Fitting a nanobody to indole-3-glycerol phosphate synthase

The starting design is a 121-residue nanobody that sits across a mostly helical surface of indole-3-glycerol phosphate synthase from Nocardioides sp. All structures and binding effects here come from computation rather than measurement.

Target: MSVLDDIVAGVRLDLAERESATSLADLRAALADVDPPRDPMPHFRAAGSSVIAEVKRRSPSKGDLATIPDPAELARSYAAGGAAAISVLTEQRRFGGSLADLRAVRAAVDTPILRKDFIVSSYQVVEARAAGADLVLLIVAALDDDDLRRLHDEARELGLTALVEVHDEPETERAVALGAELVGVNARNLKTLAIHDDTFGRLAPLVPDDRVKVAESGIFGPDDVARFVREGARAVLVGEALVKDGDPEGAVRRMTGVES

Starting design: QVQLVESGGGMVQPGGSLRLSCAASGFHIVIYGMSWVRRAPGKGPEWVSYIKPFSANTDYADSVKGRFTISRDNAKNTLYLQMNSLKPEDTALYYCARVKYEYDPTDFDIWGQGTQVTVSS

Numbering is sequential along each chain. In the binder's CDR1 loop, His28 and Ile31 lie against target Ala30, Asp33 and Val34. In CDR2, Phe54 nestles among target Leu27, Arg103, Ala130 and Ala131. In CDR3, Tyr101 and Tyr103 flank Glu102, which pairs with target Arg103. This is the first working design, and each variant is compared with the working design of the moment.

Problem: Binder Asp104, in CDR3, makes no lasting contact with the target. What does Asp104Ser do?

Solution: The variant is predicted to bind more weakly and has no reliable placement on the target. The contacts do not explain why.

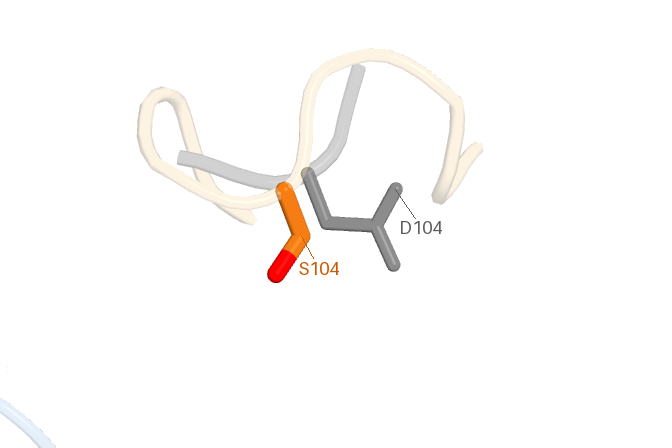
Asp104Ser, with the old side chain gray and the new one orange; target residues, blue in close-ups, are too distant to appear. These views use one predicted model apiece and draw its polar contacts as dashes; the description keeps to bonds found in a majority of the models.

Problem: Binder Tyr101 hydrogen-bonds to target Asp70 and rests on target Ala72 and Ala104. How does Tyr101Met fare?

Solution: Weaker binding is predicted, with no dependable pose. Methionine is hydrophobic, but probably cannot replace both a flat ring and a hydroxyl.

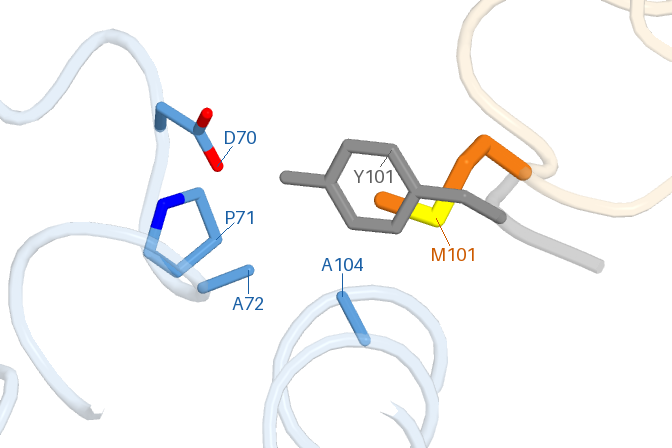
Tyr101Met beside target Asp70, Pro71, Ala72 and Ala104.

Problem: Binder Val99, in CDR3, has no steady target partner. What follows from Val99Pro?

Solution: This variant is predicted to bind more weakly, and its position is uncertain. Proline restricts the backbone and may distort the loop.

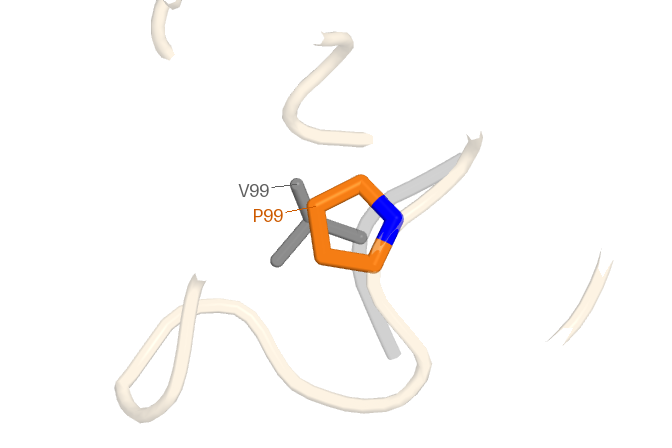
Val99Pro laid onto the earlier pose, with no target residue near enough to draw.

Problem: Binder Val30, in CDR1, grazes target Thr22 and Ala30. Does the similarly sized, more polar replacement Val30Thr matter?

Solution: Predicted binding weakens, and no clear pose emerges. The site may prefer a small nonpolar group, though such faint contacts are thin evidence.

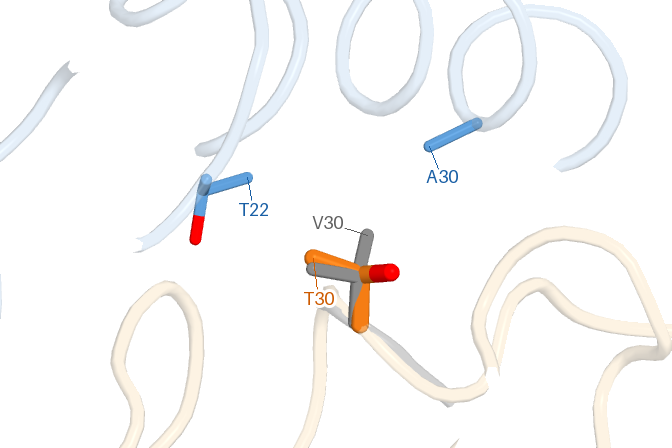
Val30Thr laid onto the earlier pose, near target Thr22 and Ala30.

Problem: Binder Glu102 touches target Ala100 and forms a salt bridge with target Arg103. What happens with Glu102Trp?

Solution: The nanobody is predicted to bind more weakly and cannot be placed reliably. Exchanging the charge pair for a bulky neutral ring is the likely cost.

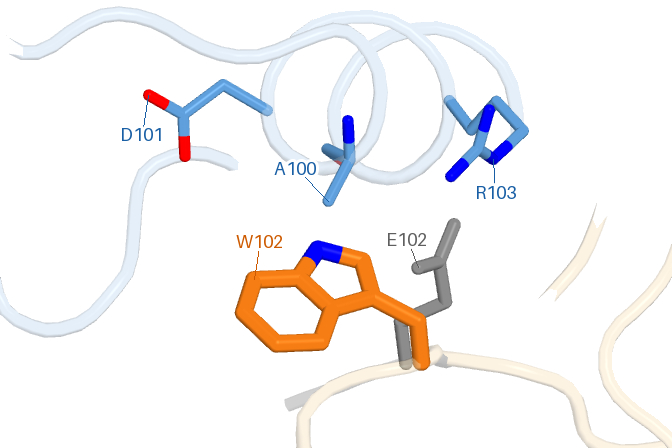
Glu102Trp laid onto the earlier pose, near target Ala100, Asp101 and Arg103.

Problem: Binder His28 lies against target Ala30 and Asp33, with a backbone hydrogen bond to the latter. How does His28Arg suit this acidic neighbor?

Solution: Binding is predicted to weaken, leaving the pose unresolved. Histidine's compact ring may matter more here than a positive charge.

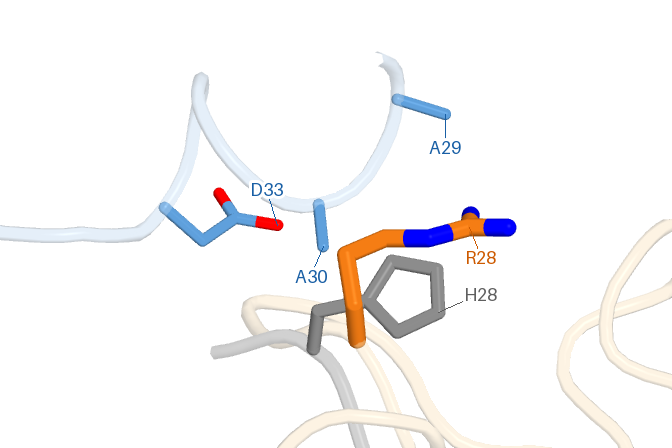
His28Arg beside target Ala29, Ala30 and Asp33.

Problem: Glu102Asp shortens the binder's salt-bridge partner for target Arg103 by one carbon, keeping its charge. What is the effect?

Solution: The variant is predicted to bind more weakly, without a settled pose. The acid probably needs glutamate's reach.

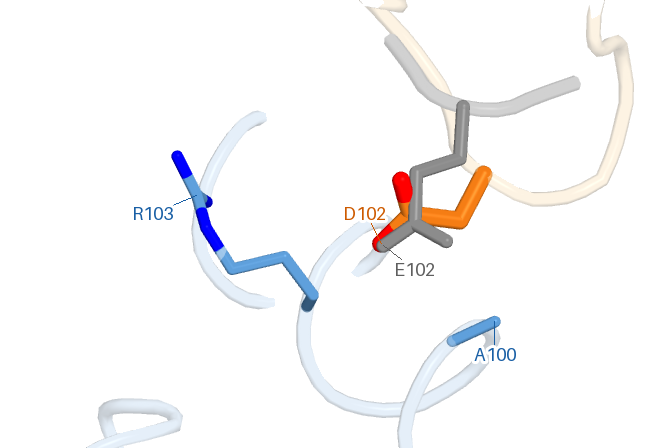
Glu102Asp beside target Ala100 and Arg103.

Problem: Binder Lys100, in CDR3, only brushes target Ala107. What does Lys100Phe bring?

Solution: It brings weaker predicted binding and an uncertain placement. So slight a contact offers little explanation.

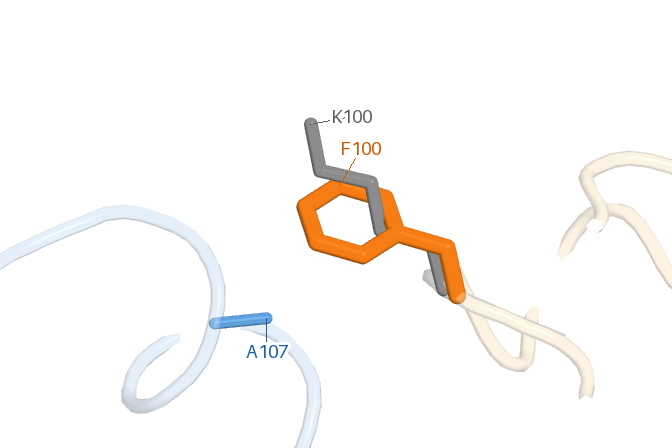
Lys100Phe near target Ala107.

Problem: Binder Lys52, in CDR2, has no persistent target contact. How does Lys52Ala fare?

Solution: It is predicted to bind far more tightly and becomes the working design. Ala52 has no steady contact either, but binder His28 gains packing against target Ala29 and another hydrogen bond to target Asp33. Binder Ile31 reaches target Ala30, while framework Asn74 loses its hydrogen bond to target Asp26. The benefit seems indirect: removing a long, charged side chain may let the loops settle.

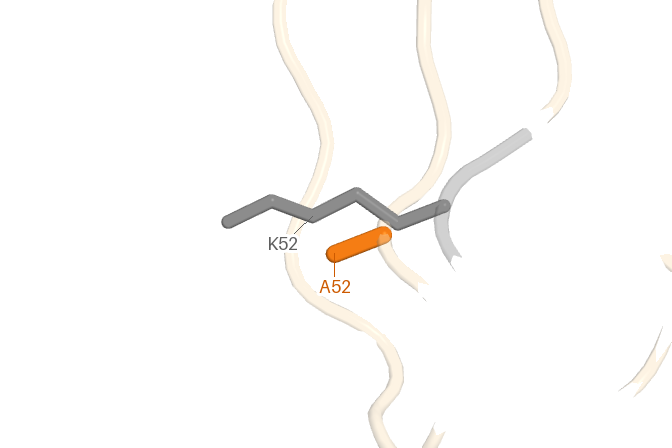
Lys52Ala, with no target residue near enough to draw.

Problem: With Ala52 in place, binder Tyr101 contacts target Asp70, Ala72 and Ala104, hydrogen-bonding to the first and to the backbone of the second. What does Tyr101Met do now?

Solution: Again the prediction is weaker binding. Methionine holds no steady contact, and binder Ile31 loses touch with target Ala30, suggesting that the tyrosine helps seat the wider interface.

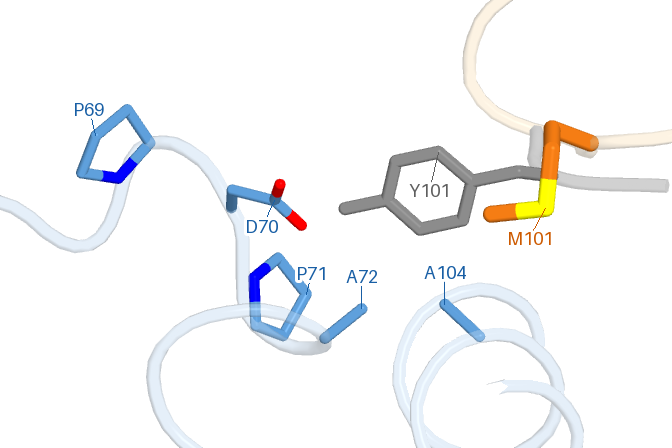
Tyr101Met beside target Pro69, Asp70, Pro71, Ala72 and Ala104.

Problem: Binder Tyr32, in CDR1, skims target Asp33 and Arg103. What comes of Tyr32Asn?

Solution: This variant is predicted to bind more tightly, and the replacement is kept. Asn32 hydrogen-bonds to target Arg103, so a small amide may suit that arginine better than a large ring.

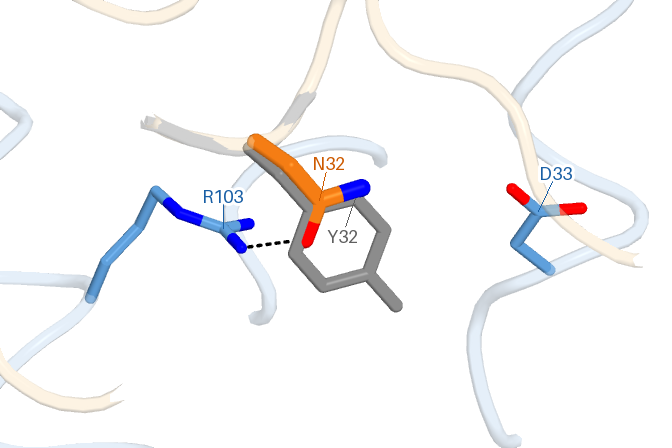
Tyr32Asn beside target Asp33 and Arg103.

Problem: Binder Val30 now rests against target Thr22. What happens when Val30Leu enlarges it?

Solution: Weaker binding is predicted. Leucine adds contacts with target Asp26 and Leu27, and binder Tyr103 gains a hydrogen bond to the backbone of target Asp101. However, binder His28 loses its contact with target Ala29 and both hydrogen bonds to target Asp33. The extra bulk may nudge CDR1 out of place.

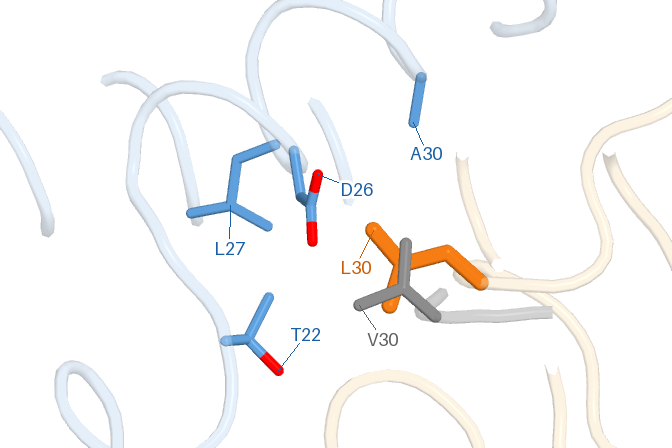
Val30Leu among target Thr22, Asp26, Leu27 and Ala30.

Problem: Binder Ile31 lies against target Ala30 and Asp33, and its backbone hydrogen-bonds to target Arg103. How does Ile31Glu fare?

Solution: It is predicted to bind far more weakly, with no trustworthy pose. Glutamate probably sacrifices hydrophobic packing while bringing a repelling charge near target Asp33.

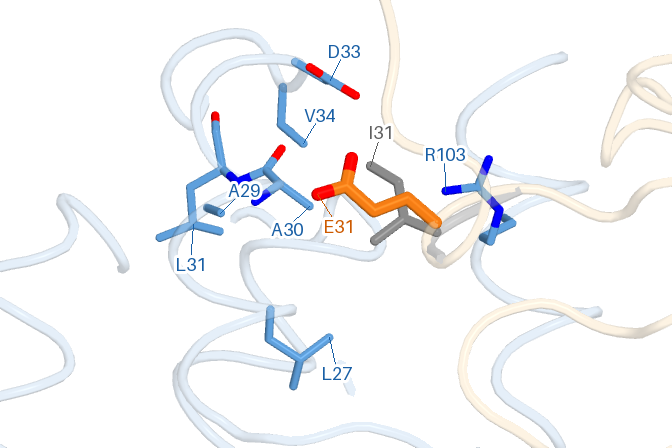
Ile31Glu laid onto the earlier pose, near target Ala30, Asp33, Val34 and Arg103.

Problem: Binder His28 now contacts target Ala29, Ala30 and Asp33, hydrogen-bonding to the aspartate through backbone and side chain. What does His28Leu do?

Solution: Predicted binding is much weaker, and the placement becomes uncertain. Like arginine, leucine lacks the compact polar ring that seems to combine packing with hydrogen bonding here.

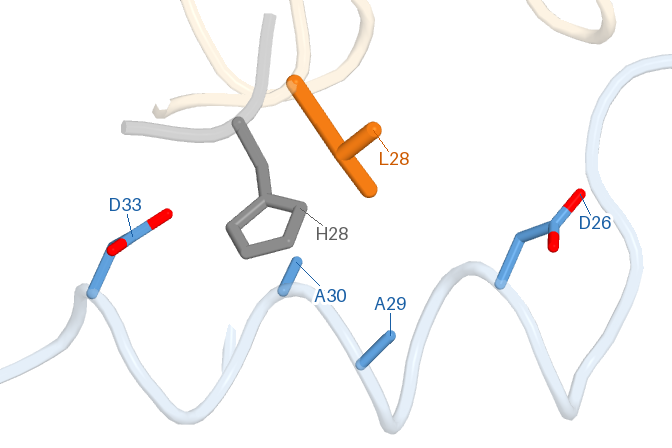
His28Leu beside target Asp26, Ala29, Ala30 and Asp33.

Problem: Binder Ser55, in CDR2, lightly touches target Arg18, Ala21 and Thr22. What follows from Ser55Asp?

Solution: The variant is predicted to bind more tightly, so Asp55 joins the working design. It lies against target Arg18, where opposite charges plausibly help, although no salt bridge is seen. Binder Arg72, in the framework, gains a hydrogen bond to target Thr22, and binder Tyr103 gains one to the backbone of target Asp101.

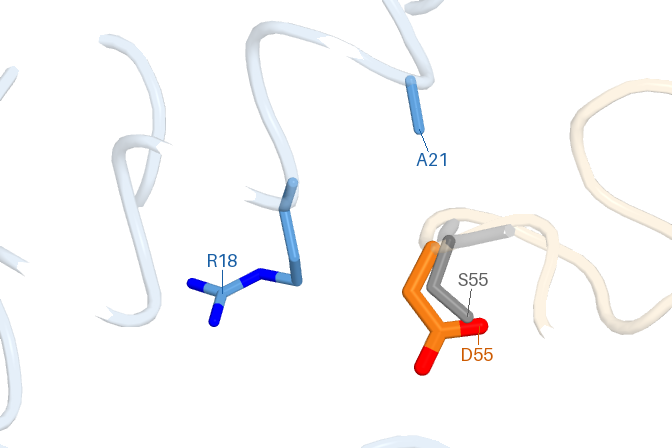
Ser55Asp beside target Arg18 and Ala21.

Problem: Binder Tyr103 presses against target Pro71, Ala100, Asp101 and Ala104, and hydrogen-bonds to target Ser98 and Asp101. What happens when Tyr103Phe removes its hydroxyl?

Solution: Predicted binding is about the same, and the working design keeps tyrosine. Phenylalanine retains the packing without the hydrogen bonds, so those bonds appear to add little.

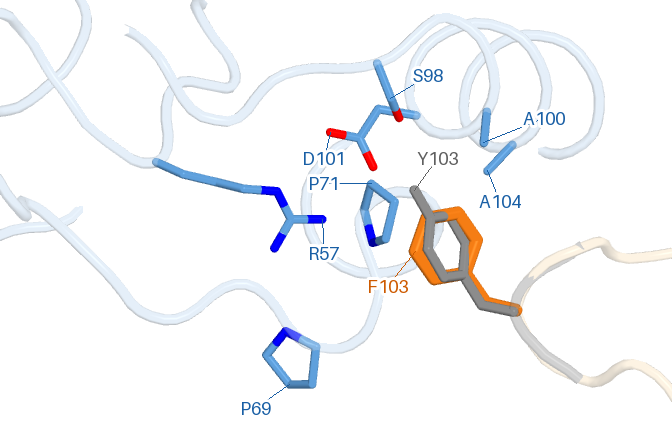
Tyr103Phe among target Pro71, Ser98, Ala100, Asp101 and Ala104.

Problem: Tyr103Asp puts a short acid at that same binder position, facing target Pro71 and Asp101, with target Arg57 nearby. What is the result?

Solution: The variant is predicted to bind more weakly. Aspartate finds no steady partner, and binder Tyr101 loses its hydrogen bond to target Asp70 and its contact with target Ala104. Since phenylalanine is tolerated, the likely causes are the missing ring and repulsion from target Asp101.

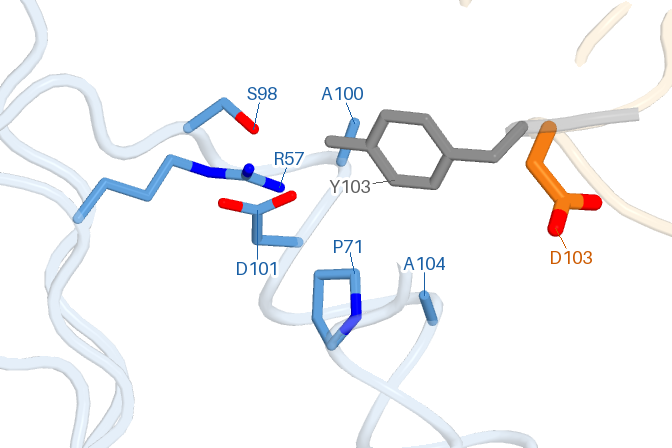
Tyr103Asp among target Arg57, Pro71, Ser98, Ala100, Asp101 and Ala104.

The best design carries Lys52Ala, Tyr32Asn and Ser55Asp, and is predicted to bind far more tightly than the start.

Final design: QVQLVESGGGMVQPGGSLRLSCAASGFHIVINGMSWVRRAPGKGPEWVSYIAPFDANTDYADSVKGRFTISRDNAKNTLYLQMNSLKPEDTALYYCARVKYEYDPTDFDIWGQGTQVTVSS

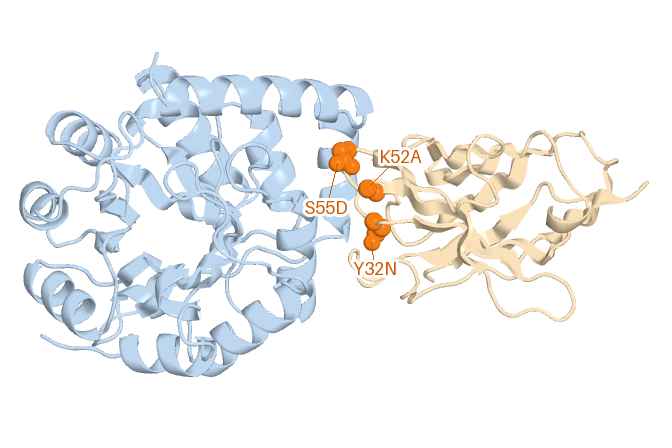
The final complex, with the target pale blue, the binder pale orange and the changed side chains as orange spheres.

The predictions favor a binder that surrounds target Arg103, using Pro53, Phe54, the backbone of Ile31 and an acid of glutamate's length at position 102. Beside that acid they favor tyrosine at 101 and an aromatic ring at 103, where the hydroxyl seems optional. In CDR1 they favor histidine at 28, valine at 30 and hydrophobic isoleucine at 31. Framework Arg72 and Asn74 add hydrogen bonds to target Thr22 and Asp26.

The predicted gains come from binder positions that begin with little or no contact: a small side chain at 52, an acid at 55 facing target Arg18, and asparagine at 32, although its hydrogen bond does not persist in the final model. The predictions argue against placing acids at binder positions 31 and 103, which face target aspartates, against enlarging Val30, and against trading the rings at 28 and 101 for nonaromatic side chains.